# Designing a nanobody against a Terrabacteria methyltransferase

The target is a methyltransferase from the Terrabacteria group, possibly a single domain of it: MNNKILIRLYIPLIEEEYDIFIPINKRVGTIKQLLEKCISEQNDNGYVLAEDTNLYSKETGKVYDVQLLVKDTDLKNGSRVVLL

The starting nanobody, numbered sequentially along its chain, is: QVQLVETGGGLVQAGGSLRLSCAASGNTFNIDIMGWYRQAPGKQRELVAAIFSEGKTIYADSVQGRFTISRDNAKNAVYLQMNSLTPEDTAVYFCNAYRRSSVSSPRSDTYWGQGTQVTVSS

Folding the sequences together gives this model.
Amino acid sequence: MNNKILIRLYIPLIEEEYDIFIPINKRVGTIKQLLEKCISEQNDNGYVLAEDTNLYSKETGKVYDVQLLVKDTDLKNGSRVVLL
Amino acid sequence: QVQLVETGGGLVQAGGSLRLSCAASGNTFNIDIMGWYRQAPGKQRELVAAIFSEGKTIYADSVQGRFTISRDNAKNAVYLQMNSLTPEDTAVYFCNAYRRSSVSSPRSDTYWGQGTQVTVSS
């Protein structure tokens, strides 16, 4: 089933980069929350979530609207994304 | 509380240059990342560039090579040198700062300036 895409996620605050699969039928906001939770847990809560972090396209700088489904964005396999 | 004030915006001809400045004041302890974002009318906010306290930088690919972010930690200031400007760079530019949590400041937080208008005419 082709309901996931592979993205490259860079997180500047912890200086880590991940290649991750994300489902296309979920909202961007849901994906962001899950990613932040996983990262916080892996770092013994050293990564403290700020309320107004966003996912940005590395290519264009645009912010991804948390209310859109991933499939309704320009995210695709190989997209480079920054969480900042 | 941190206050961010942007300066240096204005009107410039295509091909021209501008330098934006942003100074942070107030409780500036543990500000880790500073950056520049922009928003054109009717469009979403875009990351332009960010810089860490130790000097590492991030640029959106669309401004790489034309814009340079720099930082003065002693002044808690961040700068954006913008060269080879085009009308597509027209936007309100916002300064941003991120404070990392610590023992003496247990809450991380993000601060925004009010913005400075950059207008690039053909």

All structures and binding effects described here are predicted by computation, and none has been measured.

Step 1. The mutations K56V and R100Y together are predicted to be strongly deleterious. In the starting design, the binder's Lys56 in CDR2 forms a salt bridge with the target's Glu15, while Arg100 in CDR3 rests against the target's Leu13 and hydrogen-bonds to its backbone. Removing both positive charges may cost these polar anchors, but the variant cannot be placed reliably on the target, so the cause is uncertain. The starting design remains the working design.

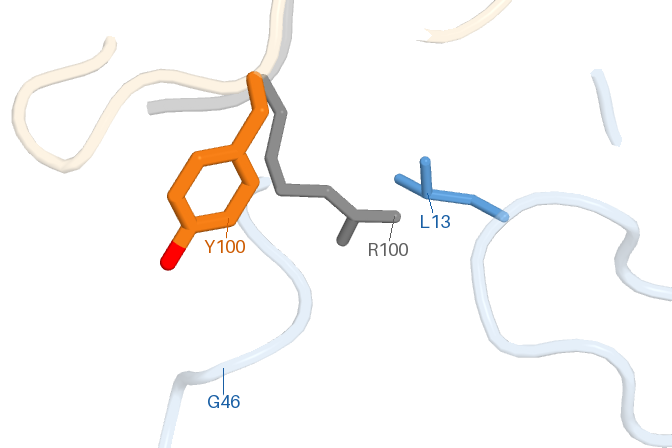
R100Y is laid onto the earlier design's pose near the target's Leu13 and Gly46, with the old side chain in gray, the new one in orange and target residues in blue. Throughout, dashed lines are the polar contacts of just the one model drawn; the text goes by what most predictions agree on, which may be fewer bonds.

Step 2. S101N, in CDR3, is expected to help. The serine only grazes the target's Val48, whereas asparagine hydrogen-bonds to the backbone of the target's Gly46 and Val48 and lies against Tyr47. Its longer amide side chain probably reaches backbone groups that serine cannot. Asn101 joins the working design.

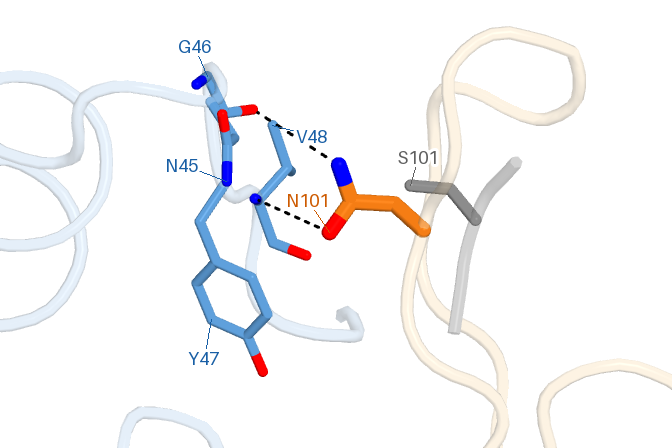
S101N is shown with the target's Asn45, Gly46, Tyr47 and Val48.

Step 3. Combining F52I, Y98A and T110E is expected to hurt badly. The binder's Phe52 in CDR2 covers the target's Tyr10, Pro12 and Glu15. In CDR3, Tyr98 touches the target's Leu13 and hydrogen-bonds to the backbone of Ala50, and Thr110 hydrogen-bonds to the target's Asp52. Alanine would give up the ring's contacts and glutamate could repel that aspartate, but no dependable pose emerges to confirm either idea. All three are dropped.

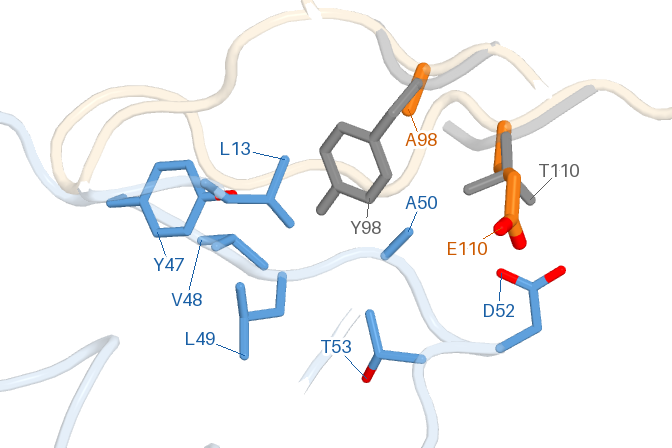
Y98A and T110E are laid onto the earlier design's pose beside the target's Leu13, Ala50 and Asp52.

Step 4. F52S, S104G and S108G are predicted to be beneficial as a set. The binder's Ser52 gives up most of the phenylalanine's contacts and just brushes the target's Glu15. In CDR3, position 104 has no lasting contact before or after, and Gly108 bonds to the backbone of the target's Val48 through its own backbone. Elsewhere, the binder's Asp32 reaches the target's Leu13, though Asn101 loses part of its hold. Smaller residues may let the loops settle differently, but no single mutation can be credited. All three are kept.

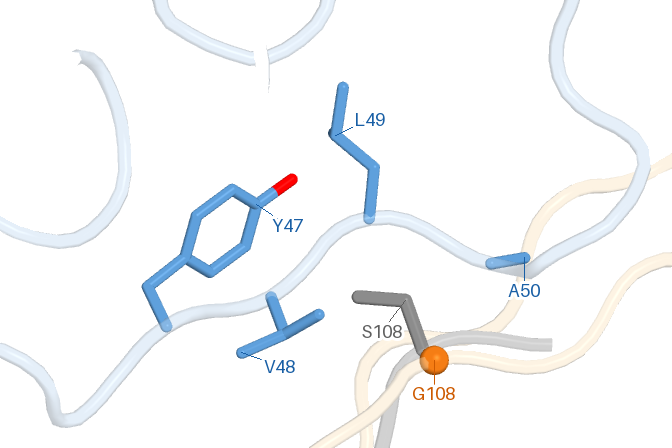
S108G is shown with the target's Tyr47, Val48, Leu49 and Ala50.

Step 5. The predicted effect of I33V, E54S and S105V is neutral. In CDR2, serine replaces a glutamate that sits close to the target's like-charged Glu15, and hydrogen-bonds to it instead. Val33 in CDR1 keeps the target's Pro12 and Leu13 but loses Leu84, and Val105 in CDR3 merely skims the target's Val48. The binder's Tyr98 switches backbone partners and Thr110 loses its hydrogen bond, so gains and losses may cancel. The working design is unchanged.

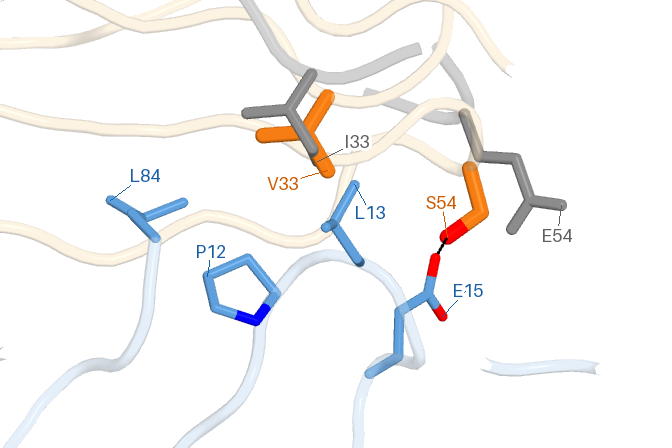
I33V and E54S are shown with the target's Pro12, Leu13, Glu15 and Leu84.

Step 6. Y98F alone is expected to hurt a great deal. Phenylalanine still touches the target's Leu13, but the tyrosine's contact with the target's Ala50 and its hydrogen bond to that backbone disappear. The binder's Arg107 and Thr110 also lose packing nearby. The hydroxyl may be what lets an aromatic ring sit well in this part of CDR3. Tyr98 stays.

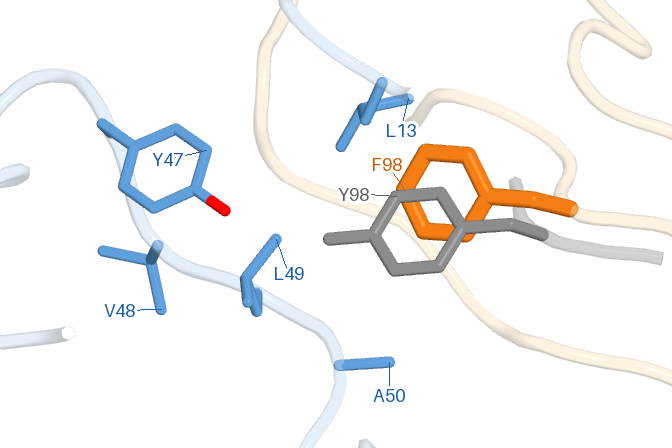
Y98F is shown with the target's Leu13 and its Tyr47 to Ala50 stretch.

Step 7. A50W, I58Y and R100V together are predicted to be highly deleterious. In CDR2, the binder's Ala50 lies just within reach of the target's Leu84, and Ile58 sits against the target's Tyr10, Lys58 and Val82. Arg100 by now rests on the target's Tyr47. Two large rings could overcrowd the CDR2 face, although the variant yields no trustworthy pose to check. It is set aside.

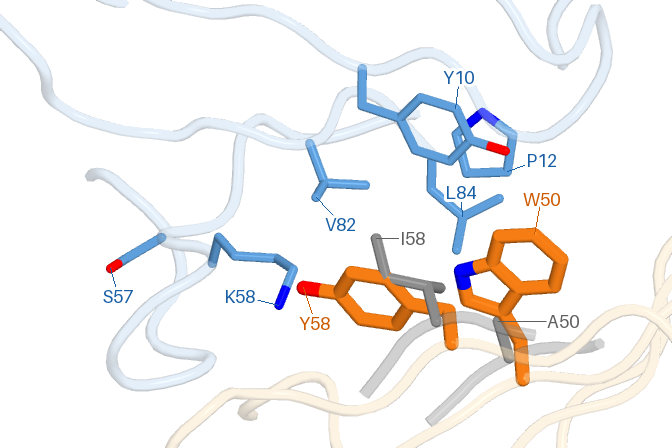
I58Y and A50W are shown with the target's Tyr10, Pro12, Lys58, Val82 and Leu84.

Step 8. I33V and E54S, this time with Y98I, are expected to help. As before, the binder's Val33 holds the target's Pro12 and Leu13, and Ser54 hydrogen-bonds to Glu15. Ile98 gives up the tyrosine's backbone bond and makes only light contact with the target's Leu13 and Leu84. Comparison with step 5 points toward Y98I, though that variant also carried S105V. A compact aliphatic residue evidently manages without the hydroxyl that the ring seems to need, and the contacts do not explain the gain. All three are carried forward.

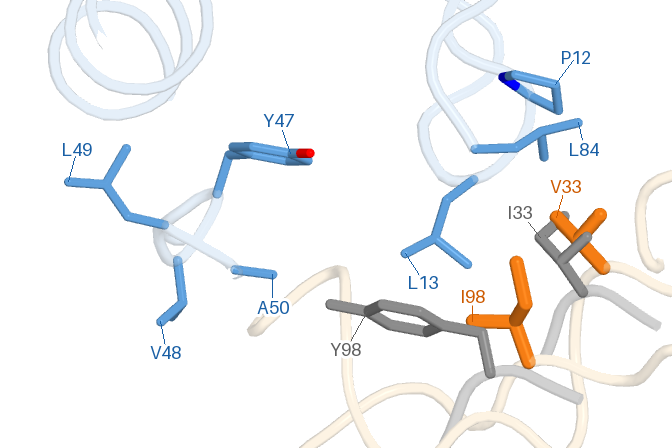
I33V and Y98I are shown with the target's Pro12, Leu13, Ala50 and Leu84.

Step 9. D32E with I58M is predicted to be neutral. Glu32 in CDR1 keeps the aspartate's contact with the target's Leu13 but brings its negative charge near Glu15. The binder's Met58 retains the target's Tyr10 and Lys58 while losing Val82. These apparent drawbacks make little difference overall, and neither mutation is adopted.

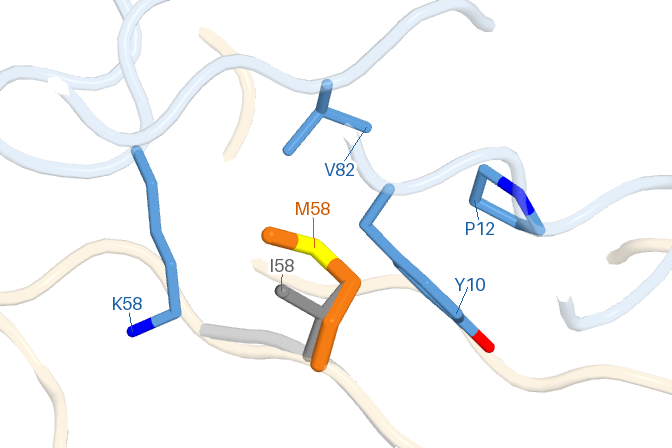
I58M is shown with the target's Tyr10, Pro12, Lys58 and Val82.

Step 10. Pairing V33L with T110I is expected to hurt. The binder's Leu33 touches the target's Pro12 and Leu13 just as valine does, and Ile110 turns a faint contact into packing against the target's Ala50 and Asp52. However, the binder's Asp32 comes away from Leu13, and Pro106 from the target's Gly46 and Tyr47. The added bulk may displace its neighbors, and isoleucine offers an aspartate no hydrogen bond. Both are discarded.

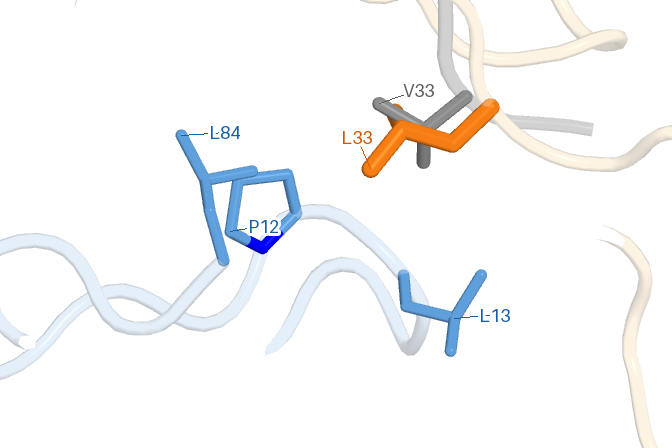
V33L is shown with the target's Pro12, Leu13 and Leu84.

Step 11. I58L, G104L and R107Y are predicted to be deleterious in combination. The binder's Leu58 keeps the isoleucine's partners, while Leu104 loses the glycine's slight touch on the target's Asn45 and Gly46. Arg107 in CDR3 lies against the target's Leu13 and Thr53 and forms a salt bridge with Asp52, and tyrosine preserves none of this. That loss is a plausible cause, though it is not tested alone. The working design stands.

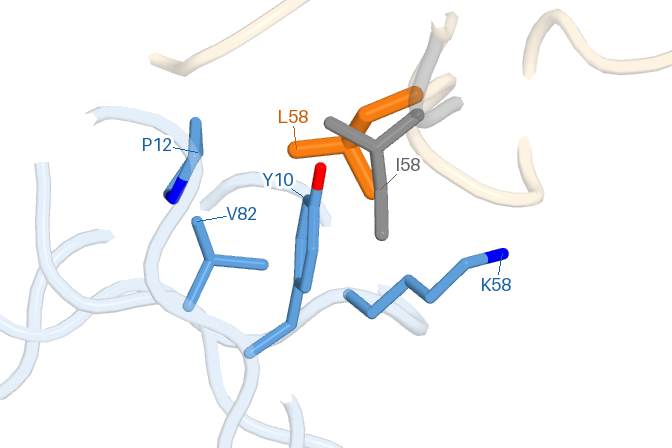
I58L is shown with the target's Tyr10, Pro12, Lys58 and Val82.

Step 12. Together, D32R and I58V are expected to help. The binder's Arg32 keeps the contact with the target's Leu13 and adds a hydrogen bond to its backbone, and a positive charge may suit the neighborhood of Glu15. Val58 reaches the target's Tyr10, Lys58 and Val82 with less bulk. The binder's Ala50 now meets the target's Leu84, Ser52 trades a hydrogen bond to Glu15 for one to the Pro12 backbone, and Thr110 regains its bond to Asp52, although Arg100 loses its bond to Leu13. Both mutations enter the working design.

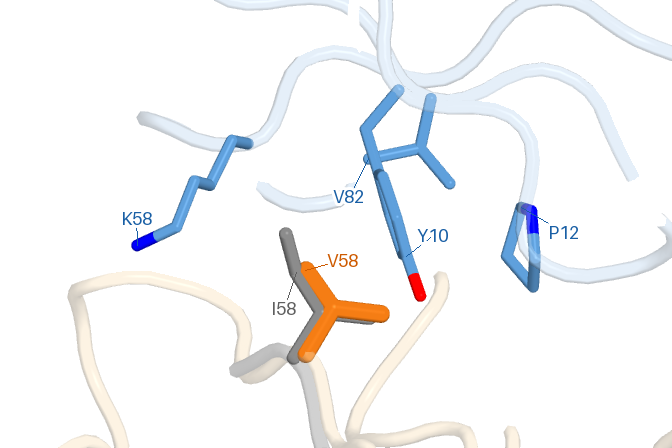
I58V is shown with the target's Tyr10, Pro12, Lys58 and Val82.

Step 13. A50I, on its own, is predicted to be deleterious. Isoleucine keeps the alanine's contact with the target's Leu84 and adds Pro12. But the binder's framework residue Leu47 loses the target's Val82 and Leu84, and Ser52 loses its bond to the Pro12 backbone. The larger side chain probably props the surfaces apart, so Ala50 is retained.

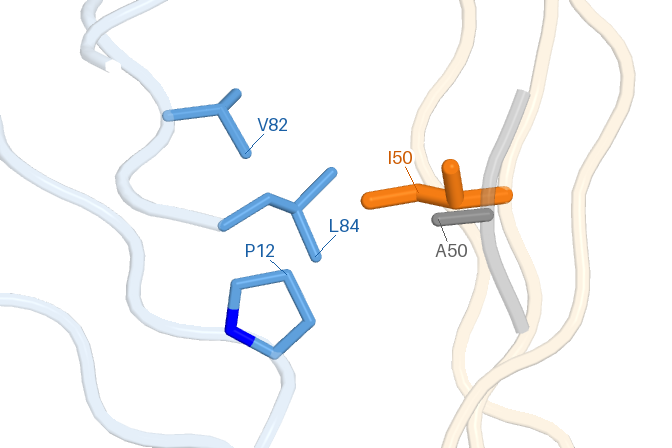
A50I is shown with the target's Pro12, Val82 and Leu84.

Step 14. The CDR2 mutations S52M and Y59K are expected to hurt. Methionine lies against the target's Pro12 and Glu15 but cannot make the serine's hydrogen bond to the Pro12 backbone. Lys59 preserves the tyrosine's bond to the target's Lys58, which uses the binder's backbone. The binder's Arg32, Val33 and Ala50 all lose interactions, perhaps because of the extra bulk at position 52. Neither mutation is kept.

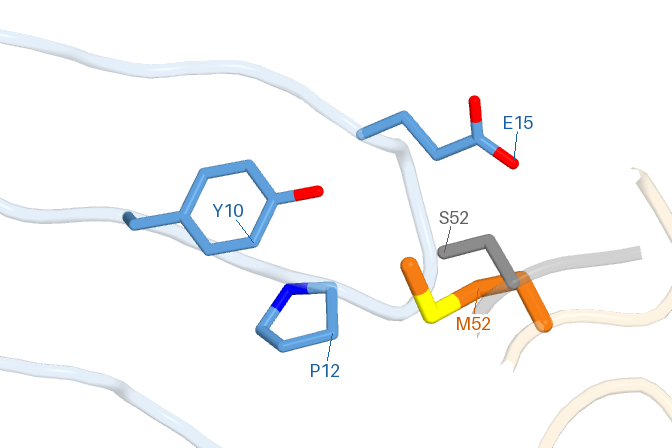
S52M is shown with the target's Tyr10, Pro12 and Glu15.

Step 15. S52F with S54D is predicted to be severely deleterious. The binder's serines hydrogen-bond to the target's Pro12 backbone and to Glu15, and the replacements would put a ring and a negative charge in their place. No reliable pose is found. Crowding and repulsion are plausible but incomplete explanations, since the starting design accommodates Phe52 alongside Glu54. Both serines stay.

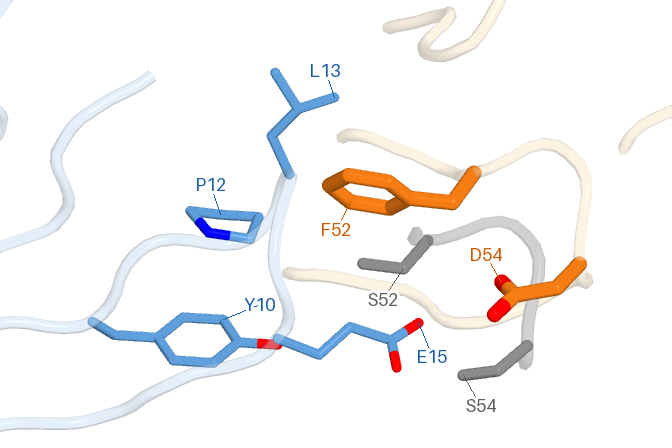
S52F and S54D are shown with the target's Tyr10, Pro12, Leu13 and Glu15.

Step 16. S53K, Y59D and V103Y are expected to make no real difference. The binder's position 53 in CDR2 hardly reaches the target's Glu15 as either residue, and position 103 in CDR3 has no consistent contact. Asp59 keeps the backbone bond to the target's Lys58, which suggests that this side chain matters little. The binder's Ala50 and Thr110 lose interactions without an evident penalty. The working design does not change.

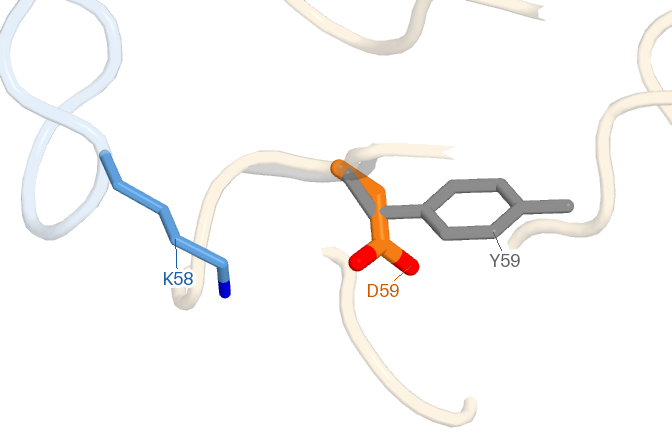
Y59D is shown with the target's Lys58.

Step 17. S52Q, K56R and T110D are expected to hurt substantially. The binder's Gln52 and Arg56 both hydrogen-bond to the target's Tyr10, and the arginine also reaches the Glu15 backbone. Yet the serine's bond to the target's Pro12 is gone, and Asp110 loses the threonine's bond to the target's Asp52, possibly through charge repulsion. The binder's Arg32, Ala50 and Val58 lose interactions too. The new bonds apparently do not compensate, and the set is dropped.

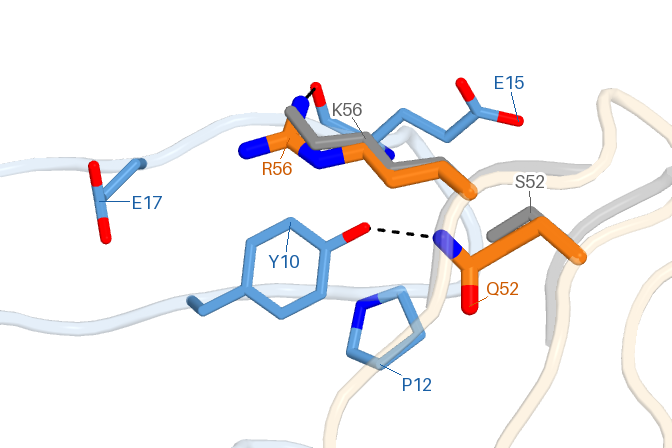
S52Q and K56R are shown with the target's Tyr10, Pro12, Glu15 and Glu17.

Step 18. A50M, S102D and G104Y are predicted to be strongly deleterious. The binder's Met50 meets the target's Tyr10 and Pro12 instead of Leu84, and neither Asp102 nor Tyr104 in CDR3 holds a contact. The binder moves on the target, with Val33 leaving Leu13 and Leu47 leaving Val82. This fits the idea that position 50 has little room, though the other mutations may contribute. None is kept.

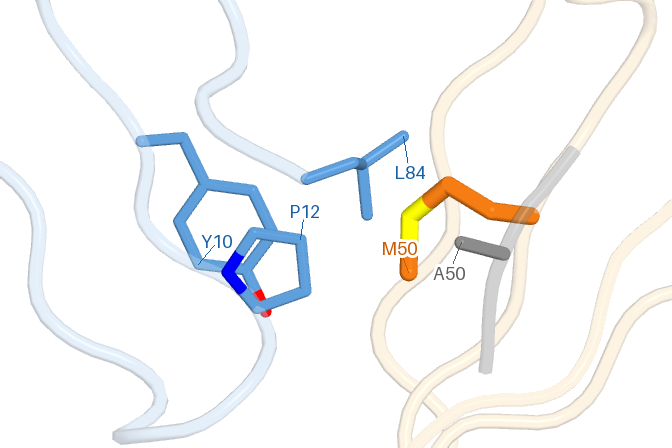
A50M is shown with the target's Tyr10, Pro12 and Leu84.

The best design is the working design from step 12, carrying D32R, I33V, F52S, E54S, I58V, Y98I, S101N, S104G and S108G. It is predicted to be a large improvement on the start, and its interface is modelled with confidence.

Its sequence is: QVQLVETGGGLVQAGGSLRLSCAASGNTFNIRVMGWYRQAPGKQRELVAAISSSGKTVYADSVQGRFTISRDNAKNAVYLQMNSLTPEDTAVYFCNAIRRNSVGSPRGDTYWGQGTQVTVSS

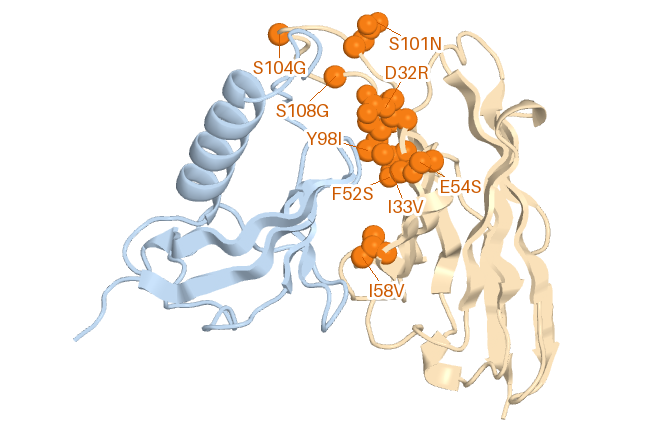
The final complex is shown with the target in pale blue, the binder in pale orange and the side chains that differ from the start as orange spheres.

For this target, the predictions favor compact hydrophobic side chains against the patch formed by its Tyr10, Pro12, Leu13, Val82 and Leu84. The binder supplies these through Val33, Ala50, Val58 and Ile98, together with the framework's Leu47. Beside the patch, the favored residues are hydrogen-bond donors: Arg32 for the target's Leu13 backbone, Ser52 for the Pro12 backbone, Ser54 for Glu15 and Thr110 for Asp52. The binder's Tyr37 and Leu47 cover the target's Tyr56, while Leu47, Tyr59 and Asp61 use their backbones to hold the target's Lys58 to Gly61 loop, with Asp61 adding a salt bridge to Lys58.

The predictions argue most directly against enlarging the binder's Ala50 and against phenylalanine at position 98. Less certainly, because the mutations come in groups, they disfavor bulk at position 52, acidic residues facing the target's Glu15 or Asp52, and the loss of the binder's Arg107. Throughout, a new contact is a poor guide to predicted benefit if it costs the neighboring residues theirs.